Student: The target is a cupin type-2 domain-containing protein from leotiomyceta: MTHPMSGVQGLPTFTRHITTHNADGIAIFETSDPAKSTPSNSSGAGSLAAEPTWSNFPTSAFGLGYATDHMPPDFNGNGDLATFNKYQEQHPGVVIKGGSVFRAVDMAPGATSPMHRTVSIDYGVILEGEIELELDSGEKRLLKRGDMFVQRGTMHKWKNPSESQPARLVVVQLESKELEVEGKGALKEEFRF

The starting design is a 63-residue minibinder: YSAYDRELQRLLELGDTESAARVLRAYSDEAVAEGPPDGYDNIFNMNNLLMIKEKEVRRAAAR

Backbone model:
């Protein structure tokens, strides 16, 4: 079930803005947000935007910014917008094979992920609070607001180490080829508990 | 989700974190092998709930 707001308390609201083209190929703001049915009547001056649609859990929330089912995307006929509208009804996973996922991850105080790998390259930024990134080497880095991260298909764990403050990151994930490791074969999607 | 979610919640209410961990592993194996990618978000949630309950159980045992 998707929601119009993050279920993680204490984080600021924010909006998502999508651009498109009119029939003459002039850039305008997209006014049809499935999370909100309020049209804009201004030519490209986008007066209405919504937060990402959220998948909410007791200790975390996942906000969908955009998604494509292939790369490079094809904007002709607005097929990518139609695909995104479907994903807003039922969120995609972390990685869409051949496509892309742009999302926010909200973490309540003390929340954690499992140690896990996705077969992807991930580009992201910490927007609020601080989040610890642990790798399967045992190395840990505390990422602070404004820090960028690039994950190249690495086995990792996210943790909000604060007992009192929520945190937020945003990330774009794109499918990668599998990394072959001598003696292990291809590193595949995996969760470790 | 609902069968796994219900069983996990039941076991966490009982404080049976070892059985809850087995449910989580079964769920994650199914999600990786067959499920839609959206099951991954719930794996993160289940793991976090388990870790919270493990801390509670440890604190209660130390009293």
């Amino acid at each position: 079930m998707t929601h119009p707001m993050s279920g993680v308390q204490g984080l600021p609201t924010f909006t998502r803005h999508i651009t498109t083209h009119n029939a003459d190929g002039i850039a305008i703001f997209e006014t049809s947000d499935p999370a909100k049915s309020t049209p804009s009547n201004s030519s490209g001056a986008g007066s209405l935007a919504a937060e990402p649609t959220w998948s909410n859990f007791p200790t975390s929330a996942f906000g969908l910014g955009y998604a494509t089912d292939h790369m490079p995307p094809d904007f002709n006929g607005n097929g990518d917008l139609a695909t995104f509208n479907k994903y807003q009804e039922q969120h995609p996973g972390v990685v869409i094979k051949g496509g892309s996922v742009f999302r926010a991850v909200d973490m309540a105080p003390g929340a954690t992920s499992p140690m896990h790998r996705t077969v992807s390259i991930d580009y992201g930024v910490i927007l609020e609070g601080e989040i610890e990134l642990e790798l399967d080497s045992g190395e840990k880095r505390l990422l602070k607001r404004g820090d960028m991260f690039v994950q190249r298909g690495t086995m990792h764990k996210w943790k909000n180490p604060s007992e009192s403050q929520p945190a937020r990151l945003v990330v774009v994930q794109l499918e990668s080829k599998e990394l072959e490791v001598e003696g292990k074969g291809a590193l595949k999607e995996e969760f470790r508990f | 989700y609902s069968a796994y979610d219900r069983e996990l919640q039941r076991l966490l209410e009982l404080g049976d974190t070892e059985s809850a961990a087995r449910v989580l592993r079964a769920y994650s194996d199914e999600a990786v092998a067959e499920g839609p990618p959206d099951g991954y978000d719930n794996i993160f949630n289940m793991n976090n709930l388990l870790m919270i309950k493990e801390k509670e159980v440890r604190r209660a045992a130390a009293r």

Where do they meet?

Tutor: Binder helices 2 and 3 lie against target loops and strands rich in phenylalanine. Both helices touch the target's Phe191 and Phe193, while helix 3 also reaches its Phe57, Phe62 and the loop around Pro114. All structures and outcomes here come from computation, not experiment.

Student: Binder Asp41 touches target Phe57 and Phe62 and forms a salt bridge with Arg103. What is the expected outcome of D41Q?

Tutor: Probably unchanged binding, so the starting design remains our baseline. Glutamine keeps both ring contacts but loses the salt bridge. New contacts from the binder's loop to target Ser55, Gln90 and His91 may compensate.

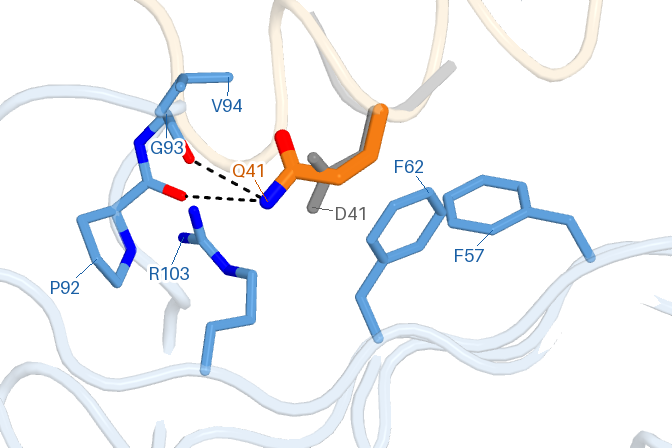
D41Q near target Phe57, Phe62 and Arg103, with the old side chain gray, the new one orange and target residues blue. In every panel, a dashed line is a polar contact in that particular model; only those that persist from model to model count as bonds in the text.

Student: Binder Arg25, in helix 2, rests against target Phe193. Should we expect R25I to improve things?

Tutor: No, expect a decline. No reliable binding arrangement emerges. Isoleucine branches close to the backbone and may lack the reach and polar tip this position prefers.

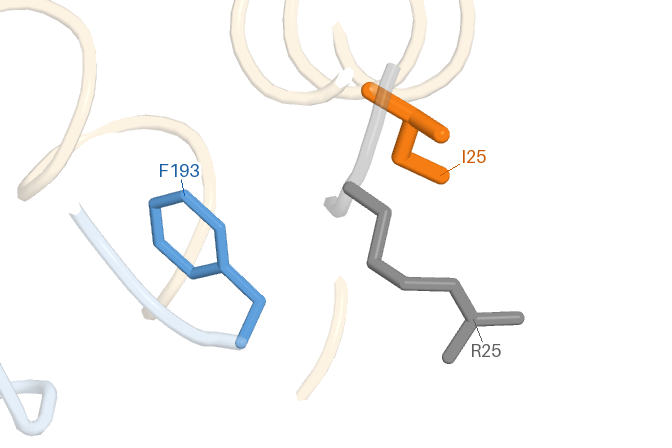
R25I beside target Phe193.

Student: Its neighbor Leu24 also touches target Phe193. Imagine changing only that, with L24W. How would affinity compare?

Tutor: Lower predicted affinity than the baseline, with the binder's placement uncertain. Tryptophan is hydrophobic too, but its double ring may be too bulky here.

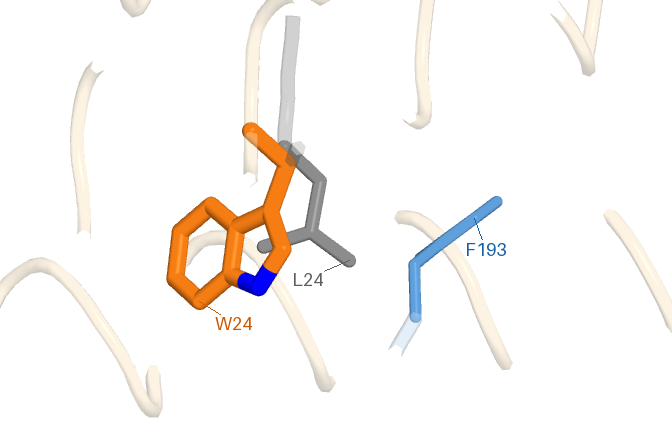
L24W beside target Phe193.

Student: Binder Ile43, in helix 3, contacts target Phe191 and Phe193. Would the I43M variant be preferred?

Tutor: No, the baseline is predicted to bind better. The variant has no dependable pose to inspect, but flexible methionine may support those rings less firmly than branched isoleucine.

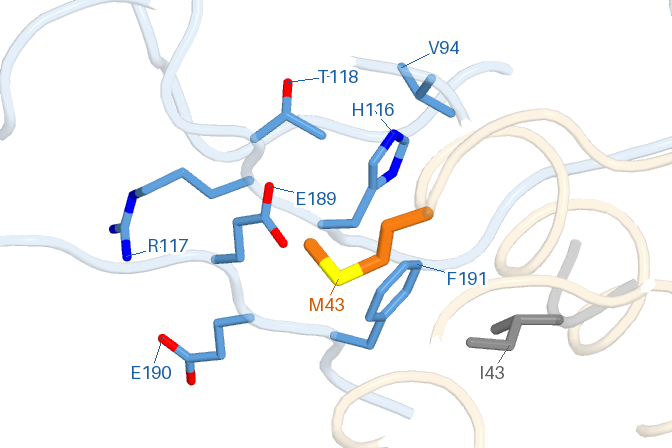
I43M overlaid on the baseline pose, near target Val94, His116 and Phe191.

Student: Back to binder Arg25, against target Phe193. Would R25P give a stronger or weaker binder?

Tutor: Weaker, by prediction, and without a convincing complex. Proline lacks the backbone hydrogen that helices use for hydrogen bonding, so it probably distorts helix 2.

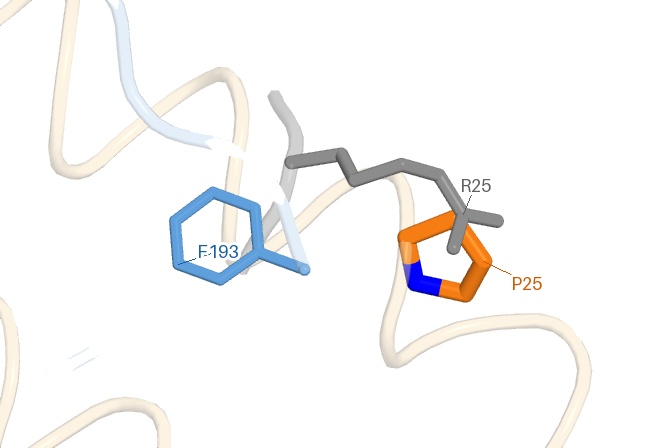
R25P overlaid on the baseline pose, beside target Phe193.

Student: Binder Phe44, in helix 3, touches target Phe62, Ser113, Pro114, His116 and Phe191. True or false: F44M would outperform the baseline.

Tutor: True, it is expected to, and it becomes the baseline. Methionine keeps target Phe62, Pro114 and Phe191, leaves Ser113 and His116, and reaches Phe57. A pliable hydrophobic chain may fit among these rings better than another rigid ring. Contacts shift elsewhere too: binder Val32, Pro37 and Tyr40 gain some, while Asp41 and Asn42 lose some, including the salt bridge.

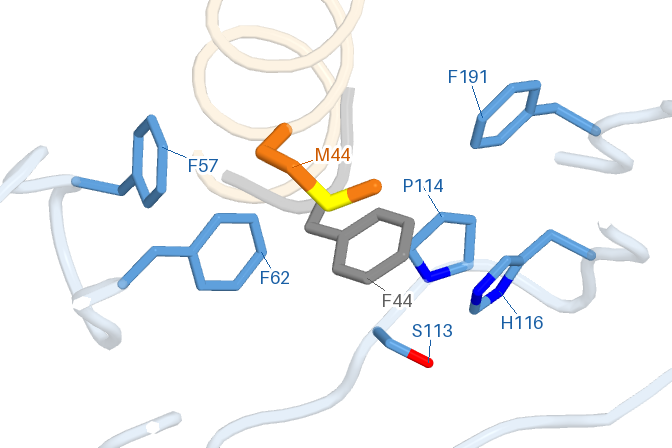
F44M among target Phe57, Phe62, Pro114 and Phe191.

Student: One turn along, binder Asn47 lies against target Pro114 and Phe193. What should we expect from N47F?

Tutor: Probably greatly diminished binding. The binder can no longer be placed reliably. Although those neighbors are hydrophobic, the space between them may be too tight for a phenyl ring.

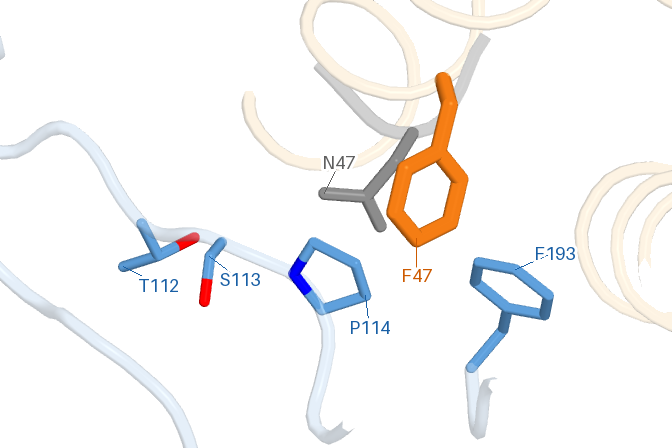
N47F overlaid on the baseline pose, near target Thr112, Pro114 and Phe193.

Student: If we introduce L24R, replacing the binder leucine that meets target Phe193, should the design improve?

Tutor: No, expect a steep decline, with no clear docking position. Arginine puts a charge where the target's ring seems to favor a compact nonpolar partner.

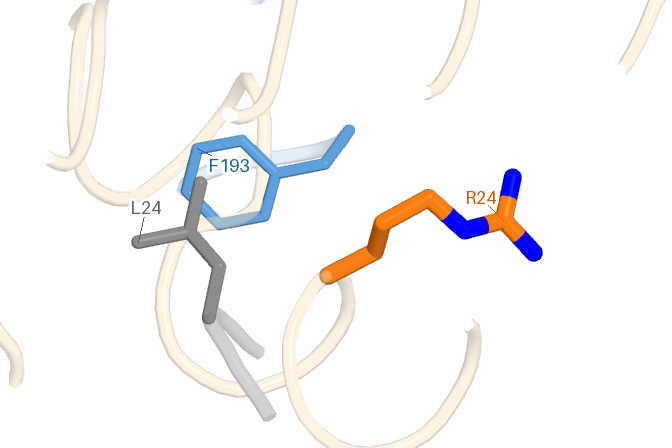
L24R overlaid on the baseline pose, beside target Phe193.

Student: Binder Asp38, in the loop between helices 2 and 3, hydrogen-bonds to target Gln90. How would affinity compare with D38Q alone?

Tutor: Lower than the baseline's, as modelled. Glutamine finds no lasting partner. Binder Pro37 also loses target Gln90, and binder Tyr40 loses its contact with target Gly93 and its hydrogen bond to Glu189. The shorter aspartate may help hold this whole stretch in place.

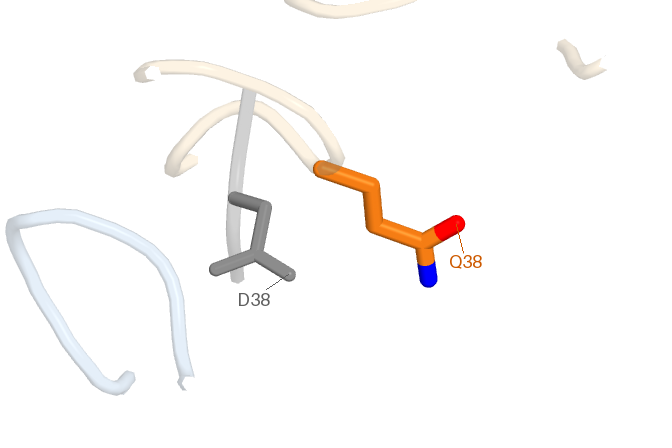
D38Q with the baseline binder overlaid on the new pose, and no target residue close enough to draw.

Student: Binder Met44 sits among target Phe57, Phe62, Pro114 and Phe191. Would M44D be preferred over the baseline?

Tutor: No, the baseline is predicted to bind far better. The variant yields no trustworthy complex. Burying aspartate among nonpolar groups would likely strip water from its charge with little in return.

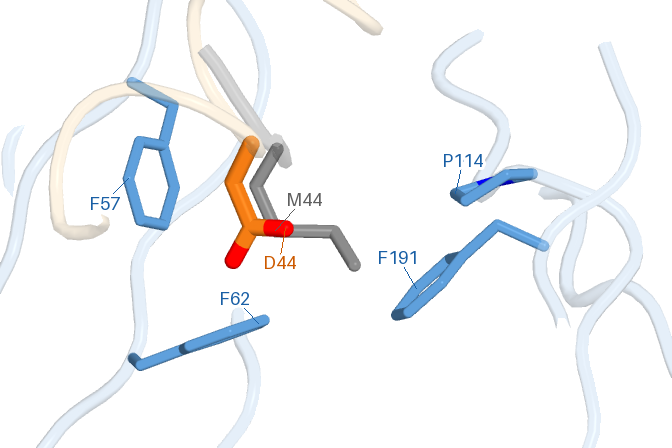
M44D overlaid on the baseline pose, among target Phe57, Phe62, Pro114 and Phe191.

Student: Binder Arg25 still leans on target Phe193. With R25Q, would you call the binder stronger or weaker?

Tutor: Stronger, by prediction, so R25Q joins F44M in the baseline. Glutamine keeps the ring contact and adds hydrogen bonds to the backbone of target Phe191 and Phe193. Its amide can both donate and accept hydrogen bonds, which probably suits the exposed backbone at this end of the target chain.

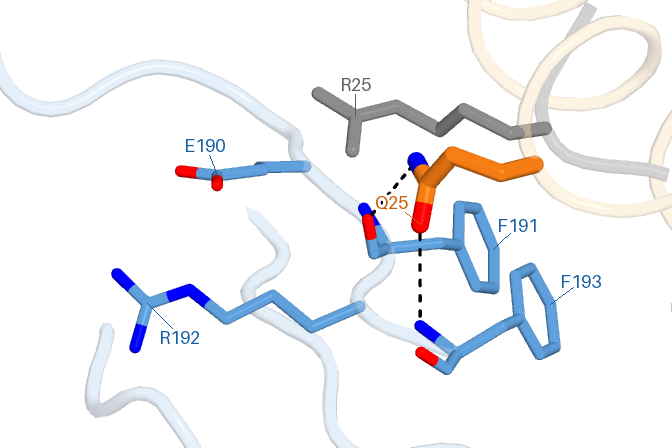
R25Q beside target Phe191, Arg192 and Phe193.

Student: True or false: L24S, at the binder leucine touching target Phe193, would outperform this baseline.

Tutor: False, it is expected to underperform badly, and its pose is unresolved. Serine is probably too small and polar to cover the ring. Together with tryptophan and arginine, it suggests that both leucine's size and its hydrophobicity matter.

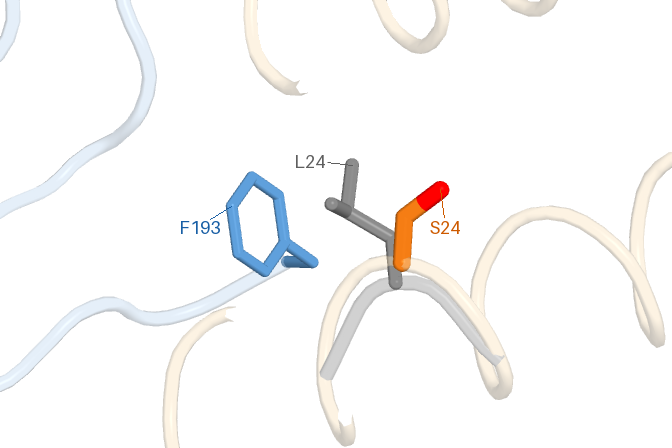
L24S overlaid on the baseline pose, beside target Phe193.

Student: Binder Met51, farther along helix 3, touches target Thr112. What is the expected outcome of M51D?

Tutor: Probably improved binding, and the edit enters the baseline. Aspartate stays against Thr112 and now hydrogen-bonds to it. Binder Lys55 gains a hydrogen bond to the backbone of target Gly110, though binder Tyr40 loses target Gly93. Unlike the surroundings of position 44, this polar stretch offers aspartate a partner, which may explain the difference.

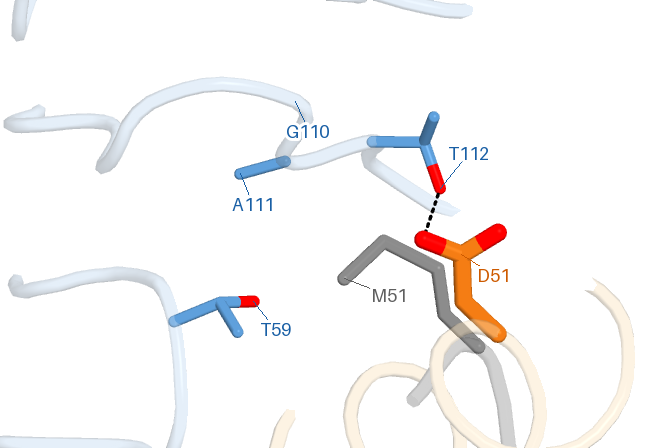
M51D near target Thr59, Gly110, Ala111 and Thr112.

Student: Binder Gln25 touches target Phe193 and bonds to the backbone there and at Phe191. Should we expect improvement from Q25W?

Tutor: No, expect a large decline, with no settled binding mode. Tryptophan probably cannot reproduce the amide's hydrogen bonds, and it may crowd the target's tail.

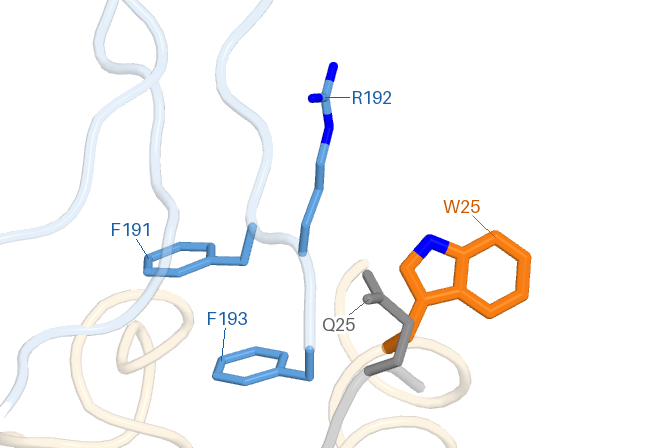
Q25W overlaid on the baseline pose, beside target Phe191, Arg192 and Phe193.

Student: Binder Ser28, in helix 2, currently touches target Phe191, while the binder's terminal Arg63 has no consistent target contact. Imagine S28A and R63Q together. How would affinity compare?

Tutor: Higher predicted affinity, so both are kept. Ala28 touches target Phe191 and Phe193, Gln63 has no regular partner, and binder Asp51 gains a hydrogen bond to the backbone of target Thr112. Alanine favors helices and plausibly suits the rings better than a hydroxyl does, but the edits come together, so neither can take the credit alone.

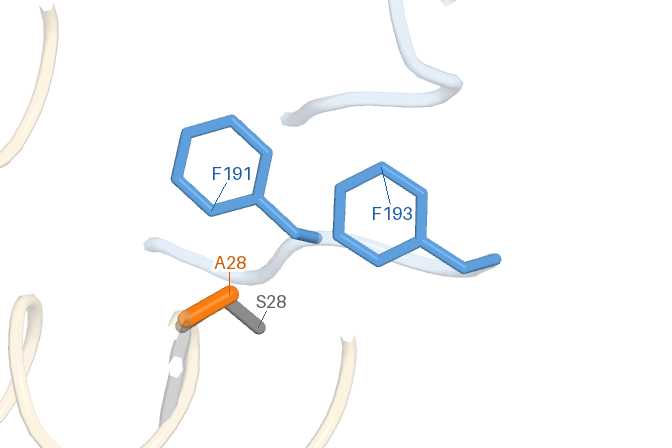
S28A beside target Phe191 and Phe193.

Student: Which design comes out best overall?

Tutor: The one carrying R25Q, S28A, F44M, M51D and R63Q, predicted to bind far better than the start, with a confidently modelled interface: YSAYDRELQRLLELGDTESAARVLQAYADEAVAEGPPDGYDNIMNMNNLLDIKEKEVRRAAAQ

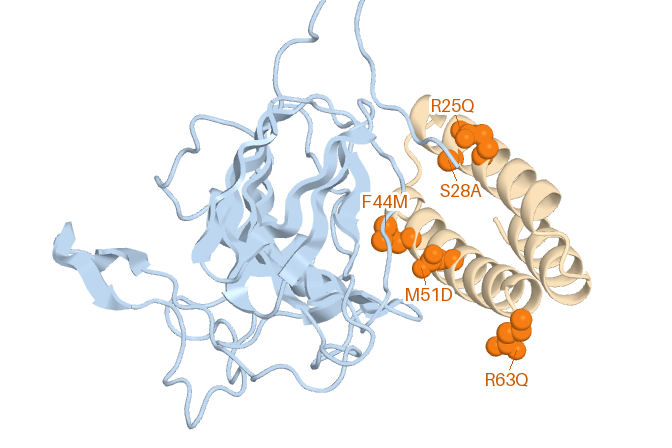
The whole final complex, with the target pale blue, the binder pale orange and side chains that differ from the start as orange spheres.

Student: So what does this target want from a binder?

Tutor: The predictions favor a close-fitting nonpolar surface around target Phe191 and Phe193, built from binder Leu24, Ala28, Val32, Tyr40 and Ile43. At binder position 44 they favor flexible, hydrophobic methionine, facing target Phe57, Phe62 and Pro114.

Around that core, they favor modestly sized polar side chains that reach the target's backbone: binder Gln25 to Phe191 and Phe193, and binder Asn47 and Asp51 to Thr112. Binder Asn48 and Lys55 also make modelled hydrogen bonds, though no variant tests them. Aspartate is preferred to glutamine at binder position 38, while the salt bridge from 41 appears dispensable.

On the binder, they disfavor large rings at 24, 25 and 47, arginine or serine at 24, isoleucine or proline at 25, methionine at 43, and a negative charge at 44. Aromatic as this site is, the predictions favor fitting around its rings over adding more.